User: The target is large ribosomal subunit protein eL19, from Archaea: MTDLRNQRRMASELLKCGVNRVWMDQDRLDEIAKAVTKEDIRILINGKAIKTRAIQGISTNRKKYAKSQKNKGRRKGHGSRKGAKYARMPKKERWIKTIRPLRSYLRKLRDEKQISPSVYRKYYMKAKGGEFRSKHHLETQLISGGKIKGGKQ

The starting nanobody, numbered sequentially like the target, is: EVQLVESGGGLVQPGGSLRLSCAASGSISRIPLMAWYRQAPGKGRELVAGISVFGTTKYADSVKGRFTISRDNAKNTLYLQMNSLRPEDTAVYYCAFGRRFSYSEDEFDYWGQGTLVTVSS

Modelled complex:
Amino acid sequence: MTDLRNQRRMASELLKCGVNRVWMDQDRLDEIAKAVTKEDIRILINGKAIKTRAIQGISTNRKKYAKSQKNKGRRKGHGSRKGAKYARMPKKERWIKTIRPLRSYLRKLRDEKQISPSVYRKYYMKAKGGEFRSKHHLETQLISGGKIKGGKQ
Amino acid sequence: EVQLVESGGGLVQPGGSLRLSCAASGSISRIPLMAWYRQAPGKGRELVAGISVFGTTKYADSVKGRFTISRDNAKNTLYLQMNSLRPEDTAVYYCAFGRRFSYSEDEFDYWGQGTLVTVSS
């Protein structure tokens, strides 16, 4: 058992959340284990190795009951709450703003035959996995891989 | 804005050594990750070595035991000691600083312009 209880506790105090809401990057556990002080934990939080887990705060019992009634055709969506739903999804819109330019650029390169369909699919999946933060960085990776011409910059 | 400046590249014979340095201009502090990437002609850019603010290192298999990465947190300076150099190490070497704990190439926020290392007789 990896002992990260101290790190988790310090993170919960800095994040002002319960210890069970502290998310730790599974690929960085050895790095997190090296943190000794709250300042170290603050670096990890700012560096996105530790964050607050997003909890979908709906009652599972009430949700299961409502779902069962919808499956029987009894409740047809009356009384749904609409306004707060949009306020809860800003991260989805930020992702769309990030991913759409990357995908558009890759499609352009494929359509102009500057990259093969195999290269297109590889980088499409990398972008879907969040490996690129911007079109410029994606372009840099493609140039470094020799997939497109560099040096015009 | 932060600019990274590499130095220490050059021409060296096989088996020789070079020490690369990368210094940041501008105000940055406590950078989570610093790394060296390299790009050989006609090839993609690849991670050579990385080091975290806590001293955790990572090396490509091709350079393990020959290269040593280090950093000076107070000066925000990154070093790469390259020993037993081979012709295959010939490349443009780039330093990269990232504010996230991720070695995905796109996660690095600052990149240098590169310094050429040529290993040939």

Model: All structures and binding outcomes here are computed predictions, not measurements.

User: The first round makes S52D and G55R in the binder. S52 hydrogen-bonds to the target's E31, and G55 grazes its K34. What happens?

Model: Predicted affinity decreases sharply, with no reliable pose, so the starting design remains the baseline. Aspartate may repel the target's E31, though either swap could be responsible.

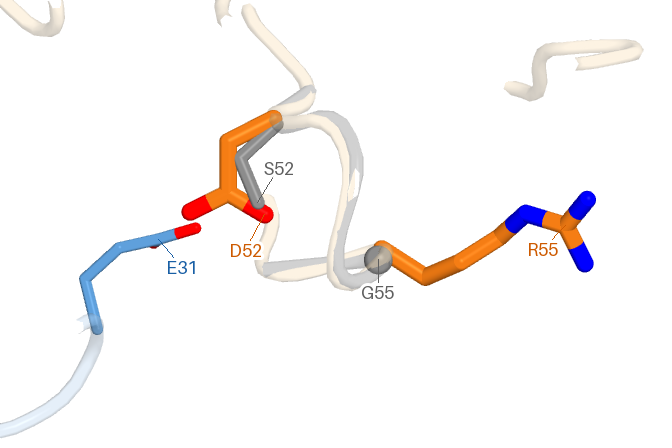
S52D and G55R on the earlier pose near target E31, with old side chains gray, new ones orange and target residues blue. These views use one predicted model apiece and draw its polar contacts as dashes; the text counts only contacts that most of the models share.

User: What about T56I with R100I? T56 hydrogen-bonds to target E31 and K34, while R100 rests against target K48.

Model: The pair ranks higher and becomes the baseline. In a shifted pose, I56 lies against target D30, E31 and K34, and I100 against target G47 and K48. Binder S52 still touches E31 but loses its hydrogen bond. Isoleucine may suit the carbon stretches of these charged side chains, though neither swap is isolated.

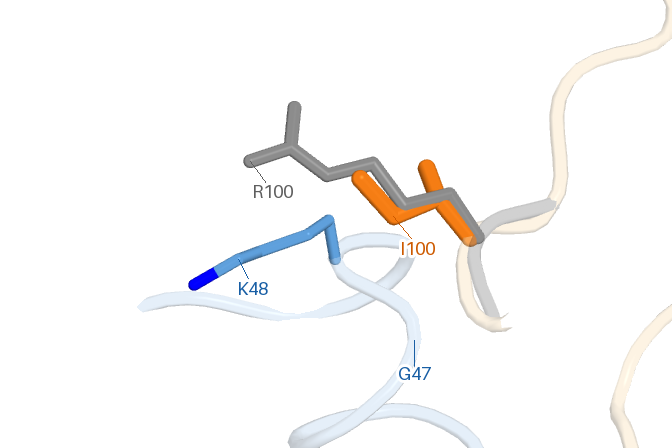
R100I beside target G47 and K48, with the old binder overlaid on the new pose.

User: And S52R with S102P? S52 sits against target E31, and S102 brushes target R28.

Model: The modelled interaction gets much weaker. No dependable pose emerges, but arginine may crowd the site, or proline may distort CDR3.

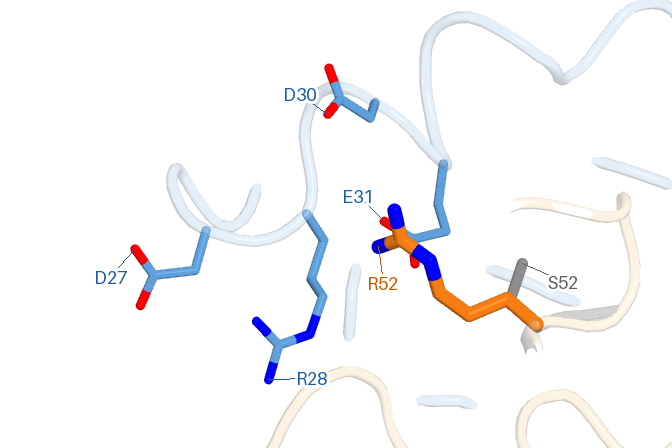
S52R on the earlier pose, near target D27, R28, D30 and E31.

User: How do F54Y and Y110S fare? F54, in CDR2, contacts target E31, K34, D40, I43 and L44; Y110 has no lasting contact.

Model: They rank far lower, without a trustworthy pose. Tyrosine's hydroxyl may fit poorly in that partly hydrophobic patch, although Y110S could also matter.

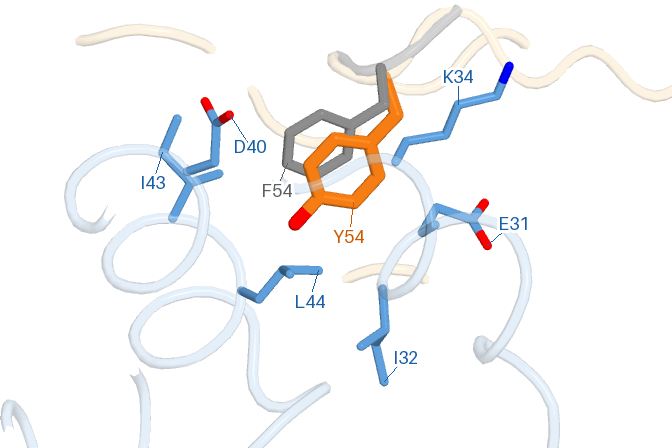
F54Y on the earlier pose, among target E31, K34, D40, I43 and L44.

User: Next come I56T, I100L and F101L. Both isoleucines have the contacts just described. F101 nestles among target R28, E31, I43, L44, G47 and A49, its backbone hydrogen-bonding to R28 and G47.

Model: The predicted effect is strongly negative, and the binder cannot be placed reliably. All three swaps alter interface residues, so the cause is unresolved.

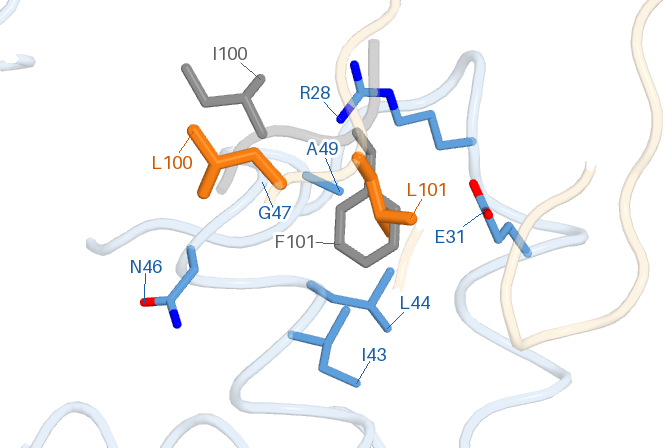
F101L and I100L near target R28, E31, I43, L44 and G47.

User: What of I56V, D109E and Y110H? Only I56 steadily touches the target, at D30, E31 and K34.

Model: Predicted affinity is about unchanged, and the baseline stays. V56 keeps those contacts, suggesting a smaller branched side chain suffices, while E109 and H110 make no steady ones. Binder R30 gains a salt bridge to target E39 but leaves I43, and F101 loses its backbone bond to target R28.

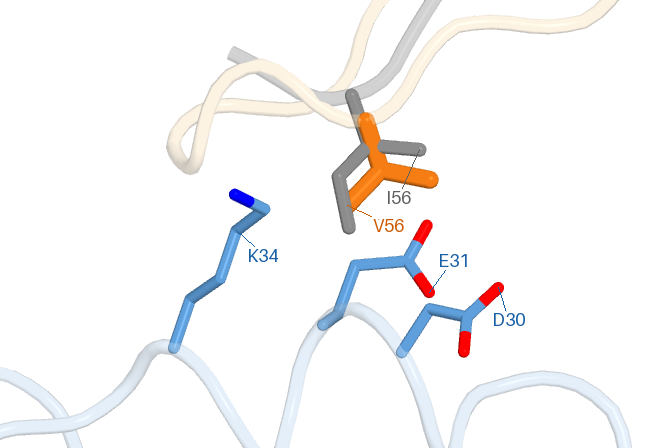
I56V beside target D30, E31 and K34.

User: And R30K, in CDR1? The arginine forms a salt bridge with target D40 and leans on I43.

Model: It is predicted to be harmless, ranking about level, and is not kept. Lysine still touches the target's I43 and pairs with its E39 instead, so either positive side chain seems to suit this acidic stretch of helix.

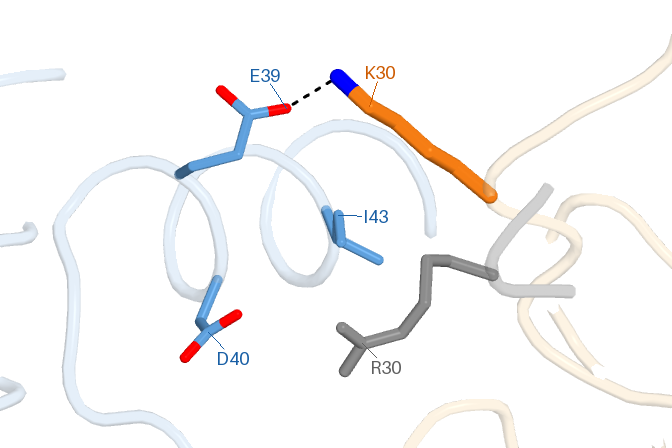
R30K beside target E39, D40 and I43.

User: What does F54L do alone, given the ring's contacts with target E31, K34, D40, I43 and L44?

Model: Predicted affinity decreases greatly, leaving no credible pose. Leucine is hydrophobic too, so the ring's broad, flat shape probably matters against this helical surface.

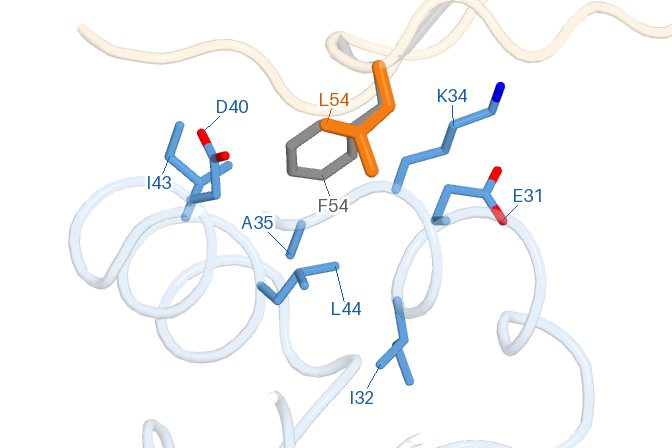
F54L on the earlier pose, among target E31, K34, D40, I43 and L44.

User: This round combines P32L, I100T and F101L. P32 skims target G47, I100 meets target G47 and K48, and F101 fills the site around target I43 and L44.

Model: The variant ranks far lower. The pose shifts, with L32 reaching target I43 as binder R30 leaves it, and T100 keeping the isoleucine's partners. L101 retains the backbone hydrogen bonds but loses the ring's packing, a plausible though unisolated cause.

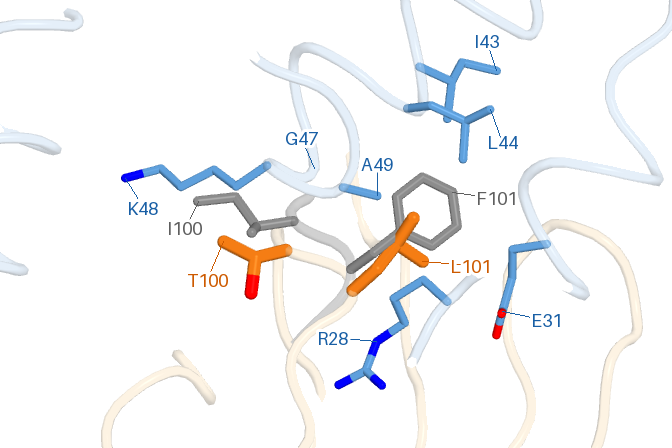
F101L and I100T near target R28, I43, L44, G47 and K48.

User: How about R30Y and I56K? R30 engages target D40 and I43, and I56 touches target D30, E31 and K34.

Model: Together they are predicted to be very harmful. Without a reliable pose, I can only suggest that losing the salt bridge, or placing lysine beside target K34, is costly.

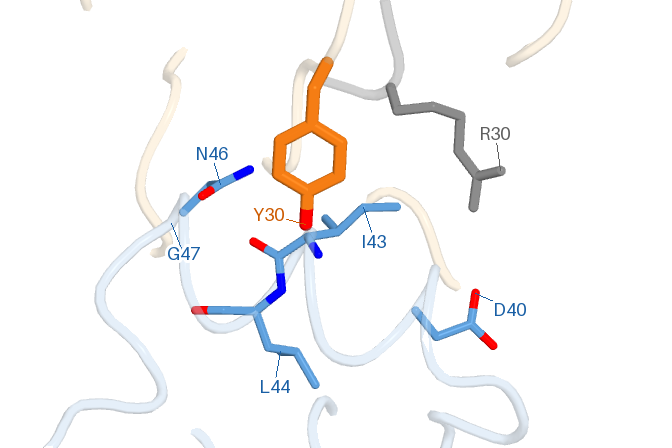
R30Y on the earlier pose, near target D40, I43 and L44.

User: And R30L, F101L and E107Q? R30 pairs with target D40, F101 lies against target I43 and L44, and E107 forms a salt bridge with target K122.

Model: The modelled interaction gets far weaker, and no clear pose appears. Removing the ring or either charge could explain it.

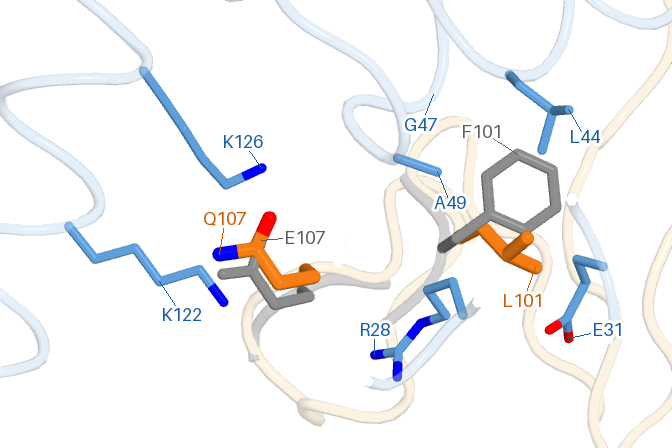
F101L and E107Q on the earlier pose, with target R28, L44, G47 and K122.

User: What about F101Y alone, where the ring meets target R28, E31, I43, L44, G47 and A49?

Model: Its predicted effect is heavily negative, with no convincing placement. The added hydroxyl may land among nonpolar groups without a hydrogen-bond partner.

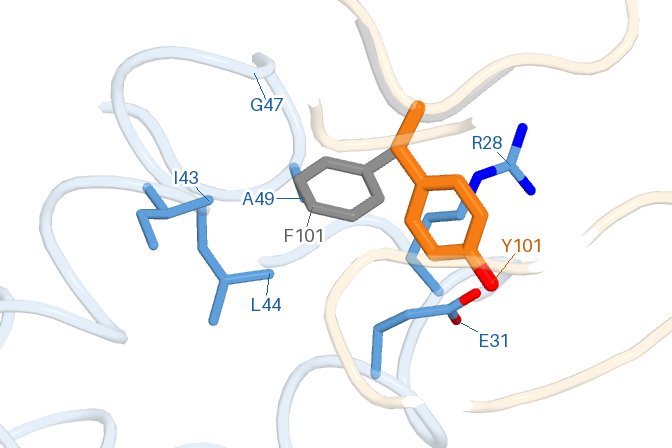
F101Y on the earlier pose, among target R28, E31, I43, L44, G47 and A49.

User: And F101W, replacing the same ring among the same neighbours?

Model: Predicted affinity increases, making this the baseline. W101 preserves the packing and backbone bonds and adds a hydrogen bond to the backbone of target I43. Binder P32 now rests on I43 too, and S52 trades its packing on target E31 for a hydrogen bond. The indole probably offers a broad face plus a donor better placed than tyrosine's.

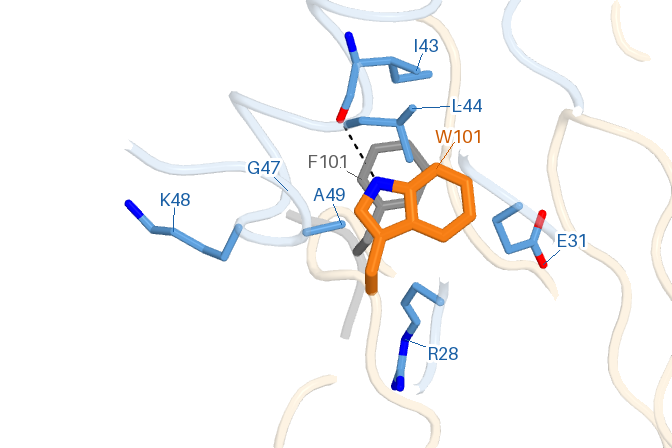
F101W among target R28, E31, I43, L44, G47 and A49.

User: Next door, S102 only brushes target R28. What does S102R do?

Model: It ranks much lower and yields no dependable pose. Repulsion from target R28 might contribute in this setting, but no contacts confirm that.

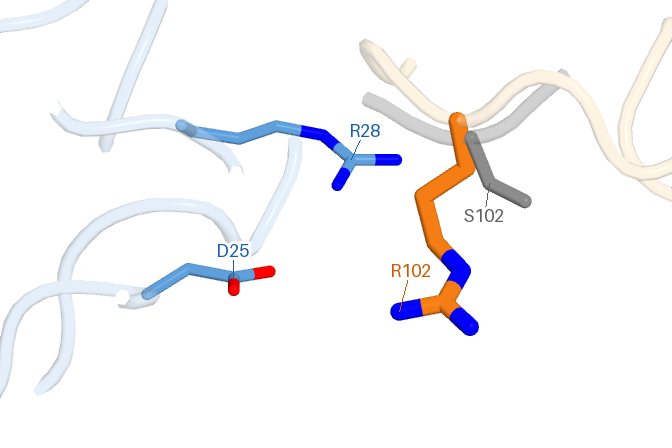
S102R on the earlier pose, near target D25 and R28.

User: What if S102R comes with S104R and E107L? In this baseline S102 grazes target R28, and neither S104 nor E107 has a steady contact.

Model: The modelled interaction gets stronger, and all three swaps enter the baseline. The pose shifts, and R102 forms a salt bridge with target D25 despite the nearby positive R28. R104 and L107 make no lasting contact. Since S102R alone ranks far lower, one or both may help CDR3 accommodate it, though the contacts don't show how.

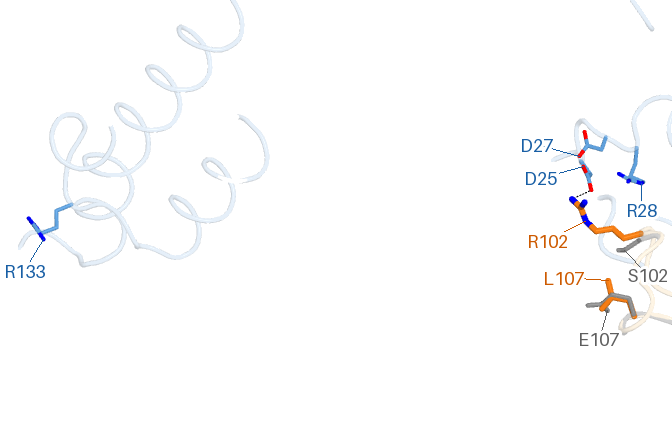
S102R and E107L with target D25, D27, R28 and R133.

User: How do R30W, F54L and R102S fare? R30 pairs with target D40, F54 contacts target E31, K34, D40 and L44, and R102 pairs with target D25.

Model: Predicted affinity decreases steeply, with no trustworthy pose. That fits the result for F54L alone, and removing the salt bridges may add to it.

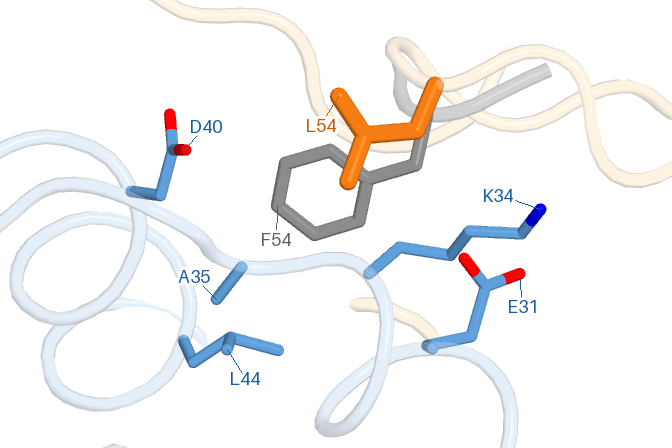
F54L on the earlier pose, near target E31, K34, D40 and L44.

User: And R99Y? R99 makes only glancing contact with target G47.

Model: The predicted effect is roughly neutral, so the baseline holds. The pose shifts and binder P32 leaves target I43, while Y99 merely skims G47, suggesting a peripheral position.

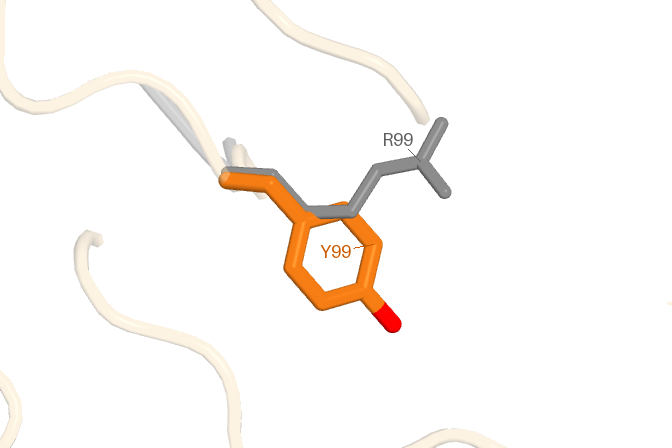
R99Y, with no target residue close enough to draw.

User: Which design is best overall?

Model: The one carrying T56I, R100I, F101W, S102R, S104R and E107L, which ranks far higher than the start and has a confidently predicted interface: EVQLVESGGGLVQPGGSLRLSCAASGSISRIPLMAWYRQAPGKGRELVAGISVFGITKYADSVKGRFTISRDNAKNTLYLQMNSLRPEDTAVYYCAFGRIWRYREDLFDYWGQGTLVTVSS

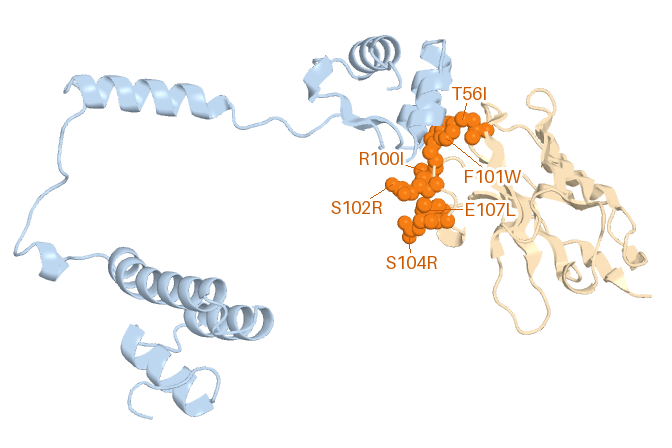
The final complex, with the target pale blue, the binder pale orange and side chains changed from the start as orange spheres.

User: What does this target want from a binder?

Model: The predictions favor aromatic anchors on the helical surface around target E31, I43 and L44: phenylalanine at binder position 54, and tryptophan at 101, which adds a hydrogen bond to its packing.

Around them, they favor arginine or lysine at 30 for target E39 or D40, small polar serine at 52 for target E31, isoleucine or valine at 56, and isoleucine at 100 against target G47 and K48. Arginine at 102 reaches target D25, but is favored only alongside S104R and E107L.

They disfavor leucine at 54, tyrosine at 101 and S102R alone. Leucine at 101, tyrosine at 54, charged residues at 52 and uncharged ones at 30 also look worth avoiding, although that evidence comes only from combined swaps.